# Tuning a minibinder against a Lysobacter recombinase family protein

Our starting design is a 78-residue minibinder that lays a long helix across its target, a recombinase family protein from Lysobacter, possibly just one domain of it. Every structure and outcome here is computed, and nothing has been measured.

Target sequence: MTTPRTVATYIRTSIHSSEAVTQQIHLTNRFLRTQMGVTSSTIYCDDGYSGVSLERPSLQSLLSDVKAGRVDTIVVSAYDRLSRIHTHLLSLQMHFEQAGVALLTVTPLPHDYLENLHRAEPLAGLFDDQLPQGS

Starting binder: PSPEEREYMRRLEDMDMVAMMIVMLMEQLNRLRIAKKMRGEPDGPTPAERRVMRKIERGFRMLAMMIEDFMRKFGGRQ

Structure prediction before any mutation:
Amino acid sequence: MTTPRTVATYIRTSIHSSEAVTQQIHLTNRFLRTQMGVTSSTIYCDDGYSGVSLERPSLQSLLSDVKAGRVDTIVVSAYDRLSRIHTHLLSLQMHFEQAGVALLTVTPLPHDYLENLHRAEPLAGLFDDQLPQGS
Amino acid sequence: PSPEEREYMRRLEDMDMVAMMIVMLMEQLNRLRIAKKMRGEPDGPTPAERRVMRKIERGFRMLAMMIEDFMRKFGGRQ
Repeated sequence: MTTPRTVATYIRTSIHSSEAVTQQIHLTNRFLRTQMGVTSSTIYCDDGYSGVSLERPSLQSLLSDVKAGRVDTIVVSAYDRLSRIHTHLLSLQMHFEQAGVALLTVTPLPHDYLENLHRAEPLAGLFDDQLPQGS
Repeated sequence: PSPEEREYMRRLEDMDMVAMMIVMLMEQLNRLRIAKKMRGEPDGPTPAERRVMRKIERGFRMLAMMIEDFMRKFGGRQ
């Protein structure tokens, strides 16, 4: 018998806003329907909570459900809804990968962000499928 | 700021960039896995998935080296 599959939608606003919550619900529902054929998800919402701390009640409920094996996919409208701290994002992504949970975003990082990554020479080969460049 | 302070901050920024690149690669892997499932293809990593997995591995190795070098130069004595 397999564990039932559950898609979770995580929503966060820094300041209470029912309009911002509704917009994130619409964006994520459209993404789920059009890209994955999914018509329903479990909503976890932290309305009016800062993105610099992981101590948000609905985020903690989501993490507990992930640990219990009740979630197989998480969708957010953008990475900064989950955390504004990149090392926290990496930690969360590693946790989700270890639990077999896919994290997806509706709005990927902008092109300018990716181009700025190329300015660091030690990082230039990270996205290259070829051998590292010679000196 | 002093040359040492600029170096300190530059290294933190580089480690932050690598962390975010790994996050993006892991999401790319998830997108590939979902597309494969939607096409009805067999389980197990495809060549595209293996390429992304190797990039993720390289990213973690790079980040670990950057953290080790940072801690050797600045860690514990501040």

The binder's first helix sets Met20, Val23 and Met24 against a largely hydrophobic target surface that includes Tyr79, Leu89, Leu90 and Leu109. Farther along, its polar residues meet the target's Glu97 and the strand from Ala102 to Thr105. The second helix adds contacts, notably near the target's Phe127. Each mutant is made from the current lead, the best design so far, and compared with it.

## D14E

The binder's Asp14, in the first helix, only grazes the target's Ala120. Which direction does predicted binding move with D14E? Nowhere; it stays about flat. The longer glutamate finds no steady partner, so there seems little to gain or lose in this design.

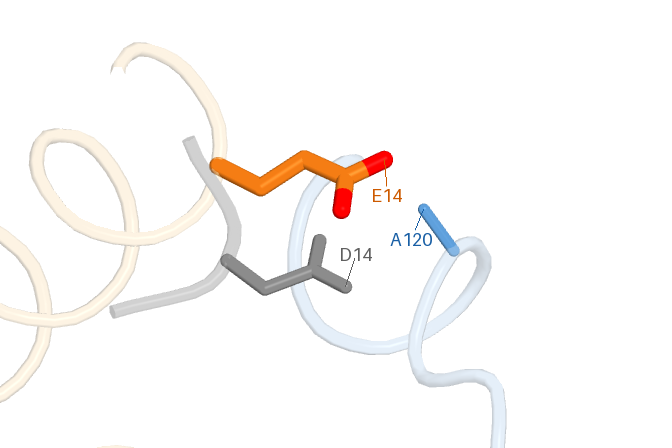
D14E beside the target's Ala120, with the old side chain gray, the new one orange and target residues blue. Throughout, dashed lines are the polar contacts of just the one model drawn; a bond that most other predictions lack is treated as absent in the text.

## R31W

The binder's Arg31, later in that helix, hydrogen-bonds to the backbone of the target's Thr105. What would you anticipate from R31W? A decline in predicted binding. Tryptophan packs against the target's Phe31 and Leu104, but the hydrogen bond goes, the pose shifts, and the binder's Val23 and Glu27 lose contacts. Ring packing apparently cannot replace arginine's polar link.

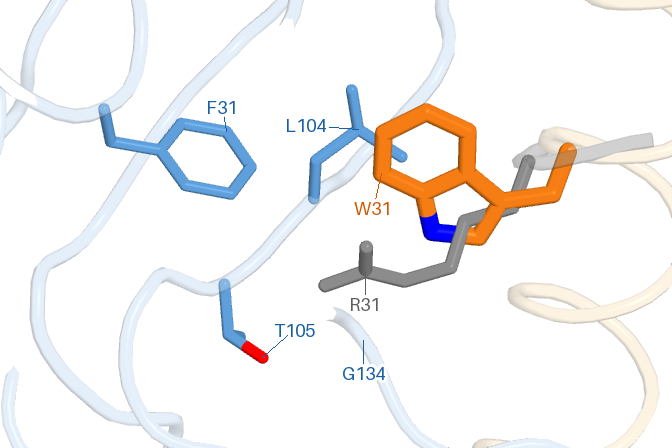
R31W with the target's Phe31, Leu104, Thr105 and Gly134.

## L25K

The binder's Leu25, midway along the first helix, rests against the target's Phe127. How does L25K change modelled affinity? It probably leaves it unchanged. Lysine makes no lasting target contact, which suggests that the leucine's packing contributes little.

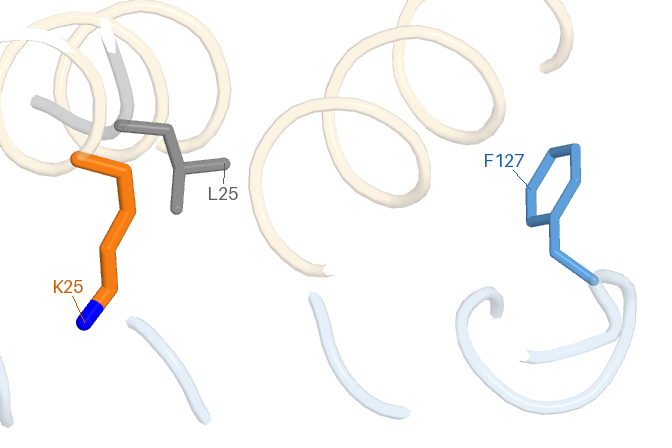
L25K near the target's Phe127.

## M24R

Next door, the binder's Met24 packs against the target's Leu109 and Tyr113. Is the M24R mutant predicted to bind more strongly? No, more weakly. Arginine keeps only Leu109, and the backbone hydrogen bond between the binder's Val23 and the target's Gln93 disappears. A charged tip probably suits this greasy patch poorly.

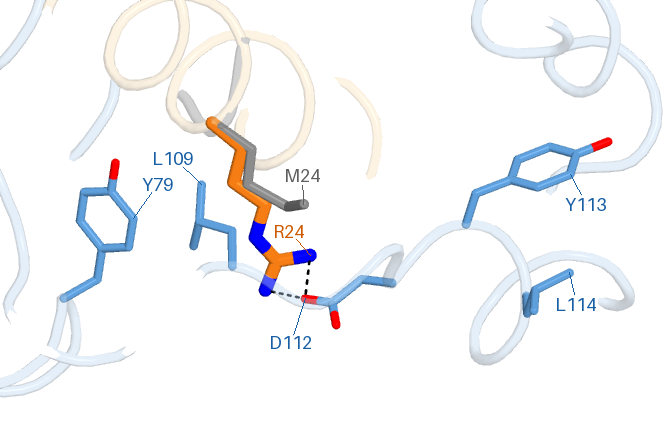
M24R with the target's Tyr79, Leu109, Asp112, Tyr113 and Leu114.

## R31V

Back to the binder's Arg31 and its bond to the target's Thr105 backbone. Which way does predicted binding move with R31V? Sharply downward. Valine only brushes the target's Leu104. The binder gains contacts at Asp16 and Ala19 but loses some at Val23 and Glu27. A short, nonpolar side chain likely leaves this end of the helix poorly held.

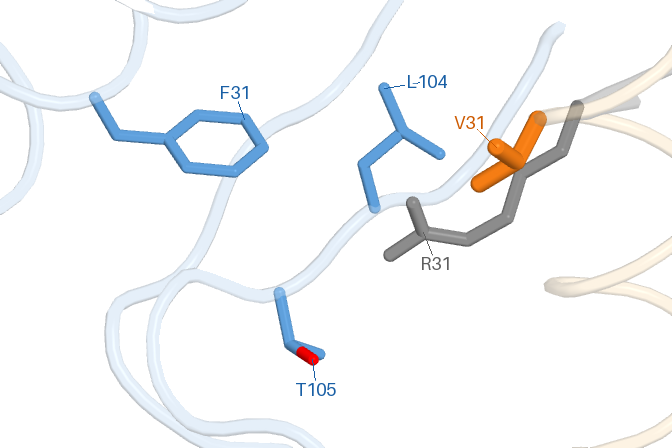
R31V with the target's Phe31, Leu104 and Thr105.

## R31Q

Now exchange the same Arg31, partner of the target's Thr105, for a neutral amide. What would you expect of R31Q? A steep decline in predicted binding. No reliable bound arrangement emerges, so we have no contacts to read. Glutamine can donate hydrogen bonds, but it may lack the reach or charge needed here.

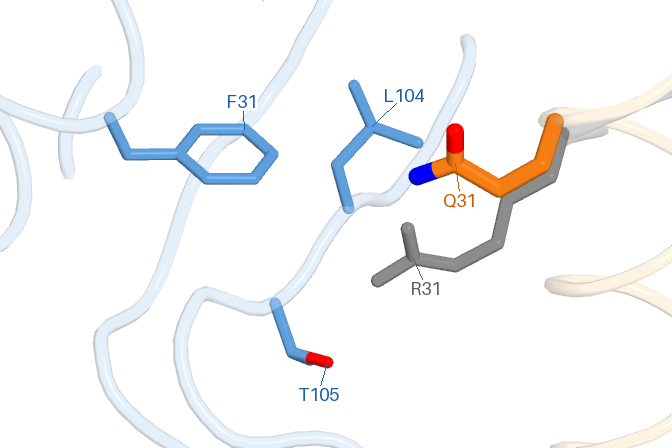
R31Q with the target's Phe31, Leu104 and Thr105.

## K55N

On the binder's second helix, Lys55 lies against the target's Phe127 and forms a salt bridge with Asp129. How does K55N change computed affinity? Probably very little. Asparagine keeps neither contact and the pose shifts, so the salt bridge looks dispensable, as those exposed to water often are.

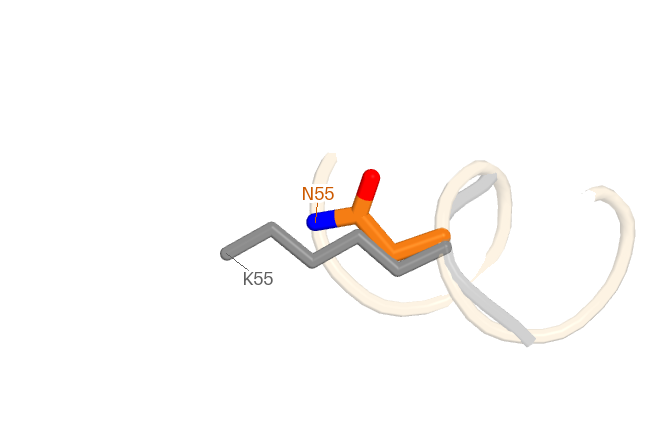
K55N, with the old binder laid onto the new pose and no target residue near enough to draw.

## E27R

The binder's Glu27, in the first helix, hydrogen-bonds to the target's Tyr79 and to both the side chain and backbone of Thr105, while packing against those residues and Leu104. Is E27R predicted to strengthen binding? No, it appears far weaker, and the mutant has no trustworthy pose. Glutamate accepts hydrogen bonds whereas arginine's longer, positive side chain donates them, a likely mismatch for this site.

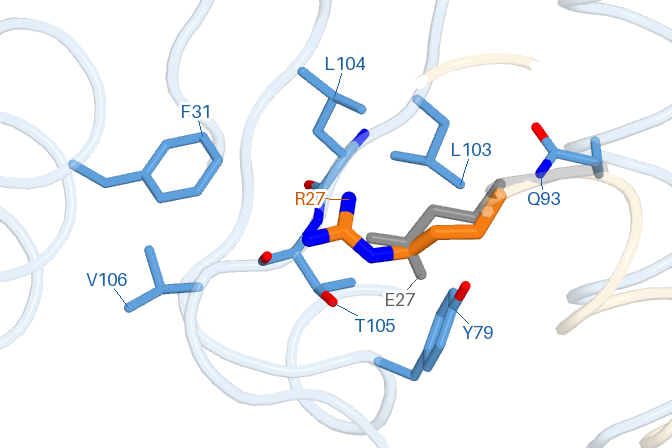
E27R laid onto the earlier design's pose, among target residues including Tyr79, Leu104 and Thr105.

## M21L

The binder's Met21, also in the first helix, touches the target's Leu117, Leu123 and Phe127. Where does predicted binding go with M21L? It stays roughly level. Leucine retains only Leu117, but the pose shifts and the binder's Met65 reaches Phe127, perhaps making up the difference.

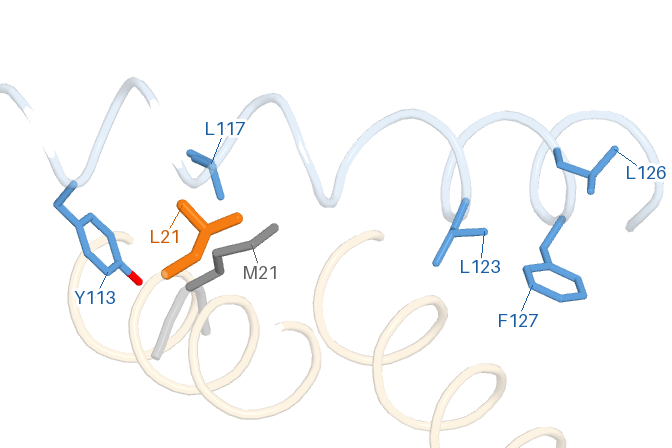
M21L with the target's Tyr113, Leu117, Leu123, Leu126 and Phe127.

## A19S

The binder's Ala19 sits on the first helix against the target's Leu90. If you tried A19S, what would you anticipate? Essentially no change in predicted binding. Serine skims the target's His86, Thr87 and Leu90, apparently too small to add useful packing.

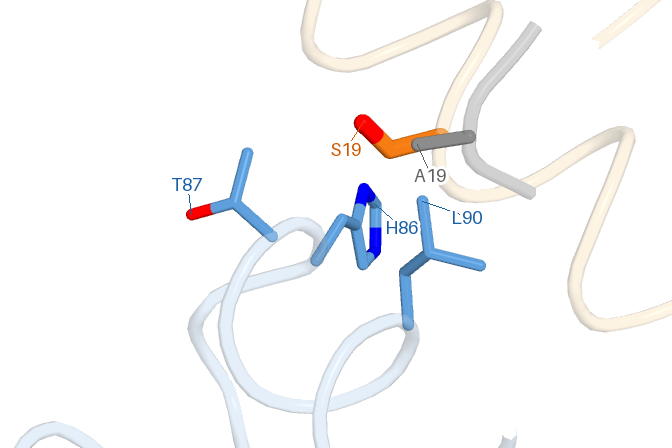
A19S with the target's His86, Thr87 and Leu90.

## L25I

Return to the binder's Leu25, on the target's Phe127. What does L25I do to modelled affinity? It probably leaves it where it was. Isoleucine preserves the contact, and moving the branch point seems to matter little.

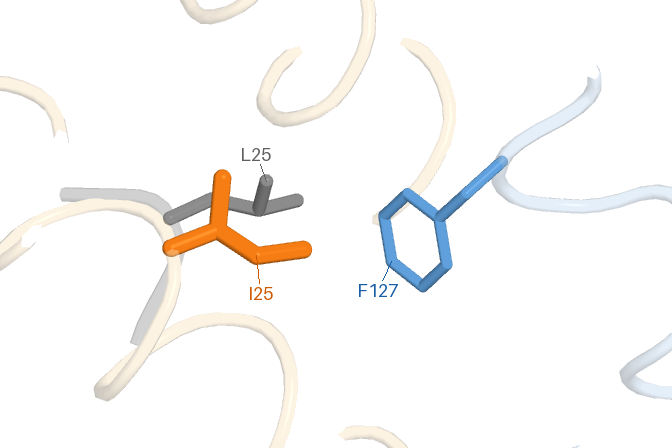
L25I beside the target's Phe127.

## E27Y

Consider again the binder's Glu27, hydrogen-bonded to the target's Tyr79 and Thr105. Is the E27Y mutant predicted to bind more tightly? No, much more weakly. Tyrosine keeps the packing and the bond to Thr105's backbone, and even reaches the target's Pro108, but both bonds to target side chains vanish. The pose shifts, and the binder's Met20 leaves Tyr79. As with arginine, the likely trouble is a bulkier group that cannot reproduce the carboxylate's bonding.

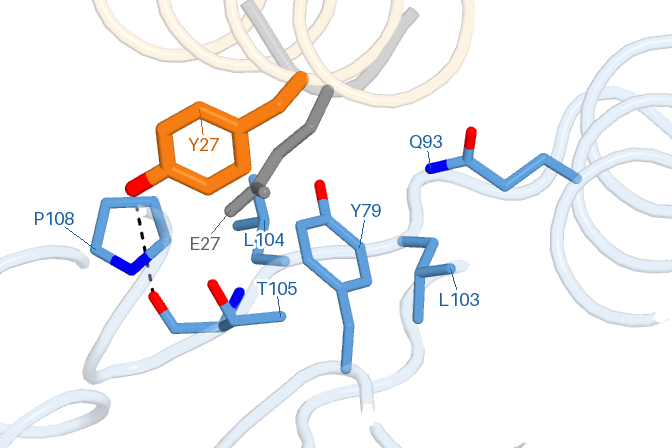
E27Y among target residues including Tyr79, Leu104, Thr105 and Pro108.

## R33E

Late in the first helix, the binder's Arg33 forms a salt bridge with the target's Glu97. Which direction does predicted binding take with R33E? Far downward. Glutamate finds no stable contact, and the binder's Val23 loses its backbone bond to the target's Gln93. Reversing the charge probably turns attraction into repulsion, though we cannot separate that from simply losing the bridge.

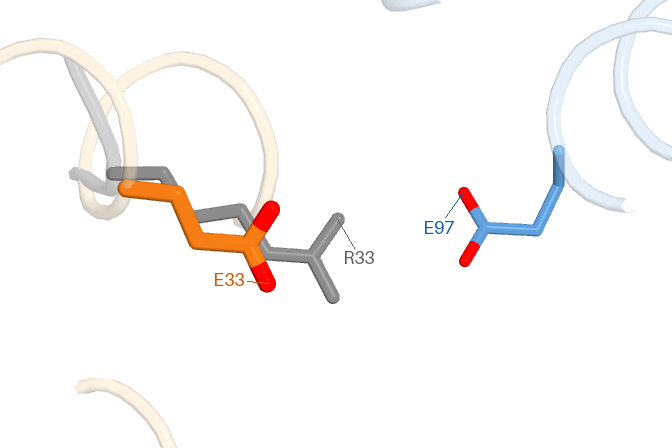
R33E near the target's Glu97.

## L25M

The binder's Leu25 still leans on the target's Phe127. What outcome would you expect from L25M? No real change in predicted binding. Methionine holds that contact, and the binder's Met62 picks up the target's Leu126. With lysine and isoleucine faring similarly, this position looks permissive.

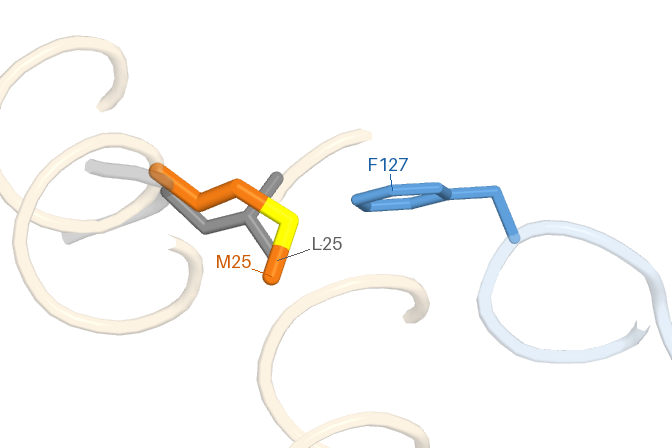
L25M beside the target's Phe127.

## N30Q

The binder's Asn30, in the first helix, packs against the target's Ala102 and hydrogen-bonds to the backbone of Leu103. How does N30Q change computed affinity? It probably raises it, and this mutant becomes the current lead. Glutamine keeps Ala102 but bonds to the target's Glu97 in place of Leu103. The binder's Val23 gains packing on the target's Gln93, while Glu27 loses its packing on Tyr79. The extra methylene plausibly lets the amide reach the target's neighboring helix while staying against the strand.

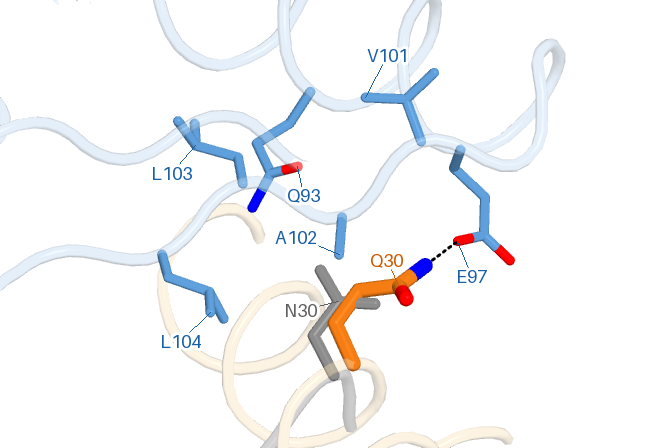
N30Q among target residues including Gln93, Glu97, Ala102 and Leu103.

## D14E with Gln30

In the current lead, which carries N30Q, the binder's Asp14 has no steady target contact. Is D14E predicted to bind more strongly here? No, far more weakly. Glutamate just grazes the target's Pro122, while the binder loses Val23's packing on Gln93, Met26's on Met94 and Lys55's salt bridge to Asp129. The local contacts do not explain so large a drop. A mutation that looks neutral in one design may not be in the next.

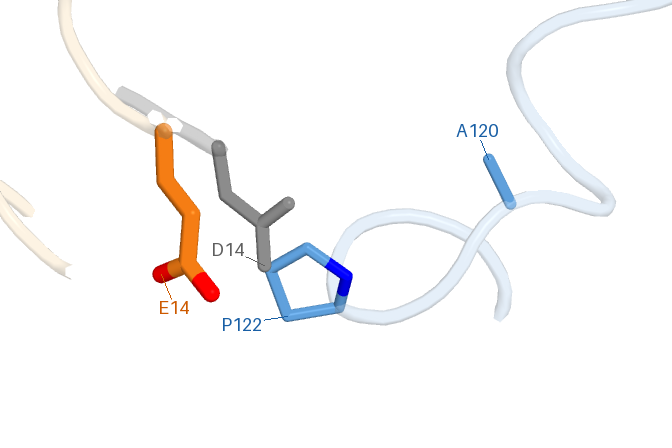
D14E with the target's Ala120 and Pro122.

## K55L

In the current lead, the binder's Lys55 pairs with the target's Asp129. Which way does predicted binding move with K55L? It stays about flat. Leucine has no lasting partner, the pose shifts, and the binder's Met17 leaves the target's Leu117. As with asparagine, the salt bridge appears expendable.

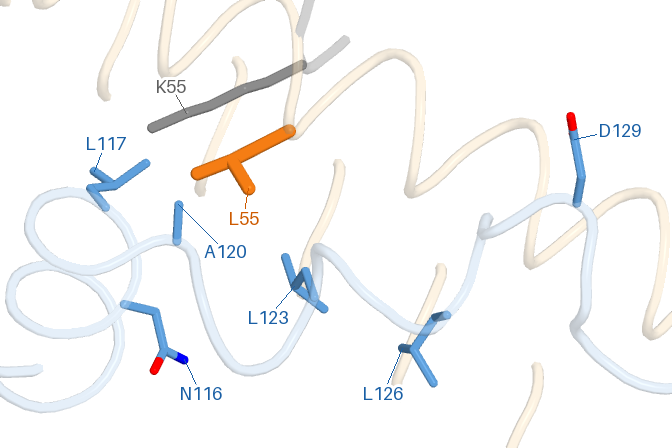
K55L with target residues including Leu117, Leu126 and Asp129.

## A19I

Take the binder's Ala19 again, resting on the target's Leu90. What would you anticipate from A19I? An improvement in predicted binding, so the current lead now carries both N30Q and A19I. Isoleucine packs against the target's His86, Thr87 and Leu90, likely filling space that alanine and serine leave open. The gain comes even though the binder's Lys55 loses its salt bridge.

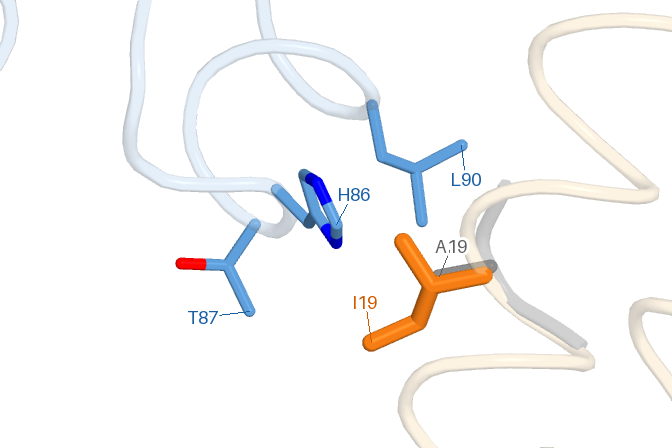
A19I with the target's His86, Thr87 and Leu90.

## R31M

In this lead, the binder's Arg31 packs against the target's Phe31 as well as bonding to the Thr105 backbone. How does R31M change modelled affinity? It probably lowers it greatly. Methionine makes only glancing contact with the target's Leu104, the pose shifts, and the binder's Met24 comes off Tyr79. Length alone seems insufficient without arginine's charged, hydrogen-bonding tip.

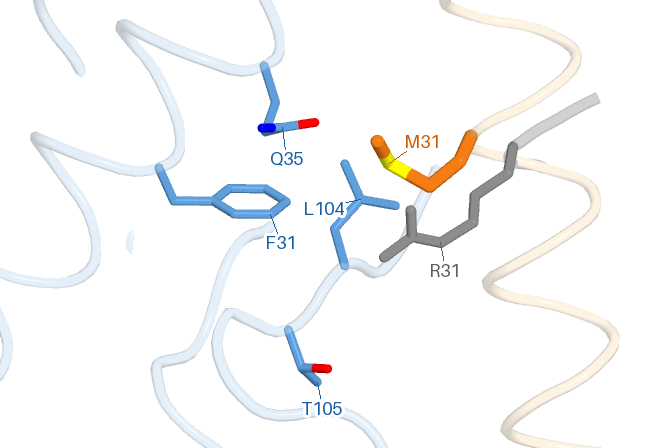
R31M with the target's Phe31, Gln35, Leu104 and Thr105.

## The design with N30Q and A19I

The best design overall carries only N30Q and A19I. It is predicted to bind far better than the starting design, with a confidently modelled interface.

Final binder: PSPEEREYMRRLEDMDMVIMMIVMLMEQLQRLRIAKKMRGEPDGPTPAERRVMRKIERGFRMLAMMIEDFMRKFGGRQ

Here the binder's Gln30 hydrogen-bonds to the target's Gln93 and the Leu103 backbone, so its earlier bond to Glu97 is probably not the whole reason for its benefit.

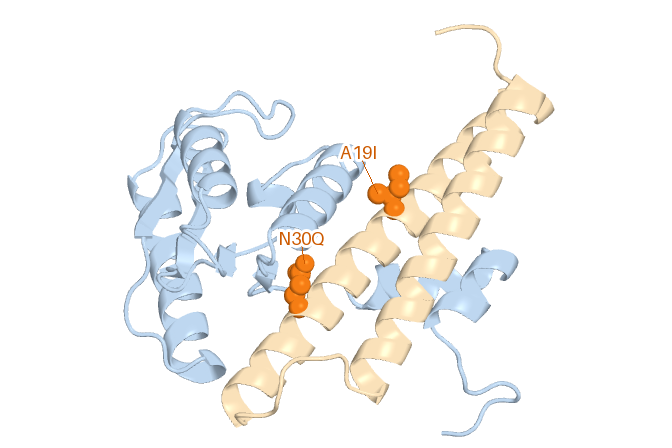
The whole final complex, with the target pale blue, the binder pale orange and the side chains that differ from the start as orange spheres.

## What this target wants

The predictions favor a helix with a hydrophobic stretch followed by precisely matched polar groups. In the hydrophobic stretch, they favor isoleucine at binder position 19, against the target's His86, Thr87 and Leu90, and methionine over arginine at 24, against Leu109 and Tyr113. The binder's Met20 and Val23 also pack here, though neither was varied.

In the polar stretch, they favor glutamate at binder position 27 for the target's Tyr79 and Thr105, glutamine at 30 beside Ala102, arginine at 31 for the Thr105 backbone, and arginine at 33 opposite Glu97. Binder positions 25 and 55 tolerate varied side chains, and 21 accepts leucine, all without predicted gain.

The changes to avoid, by these predictions, are reversing the charge at binder position 27 or 33, trading the hydrogen bonds of Glu27 or Arg31 for aromatic bulk, putting a shorter or uncharged side chain at 31, and lengthening Asp14 to glutamate once Gln30 is present.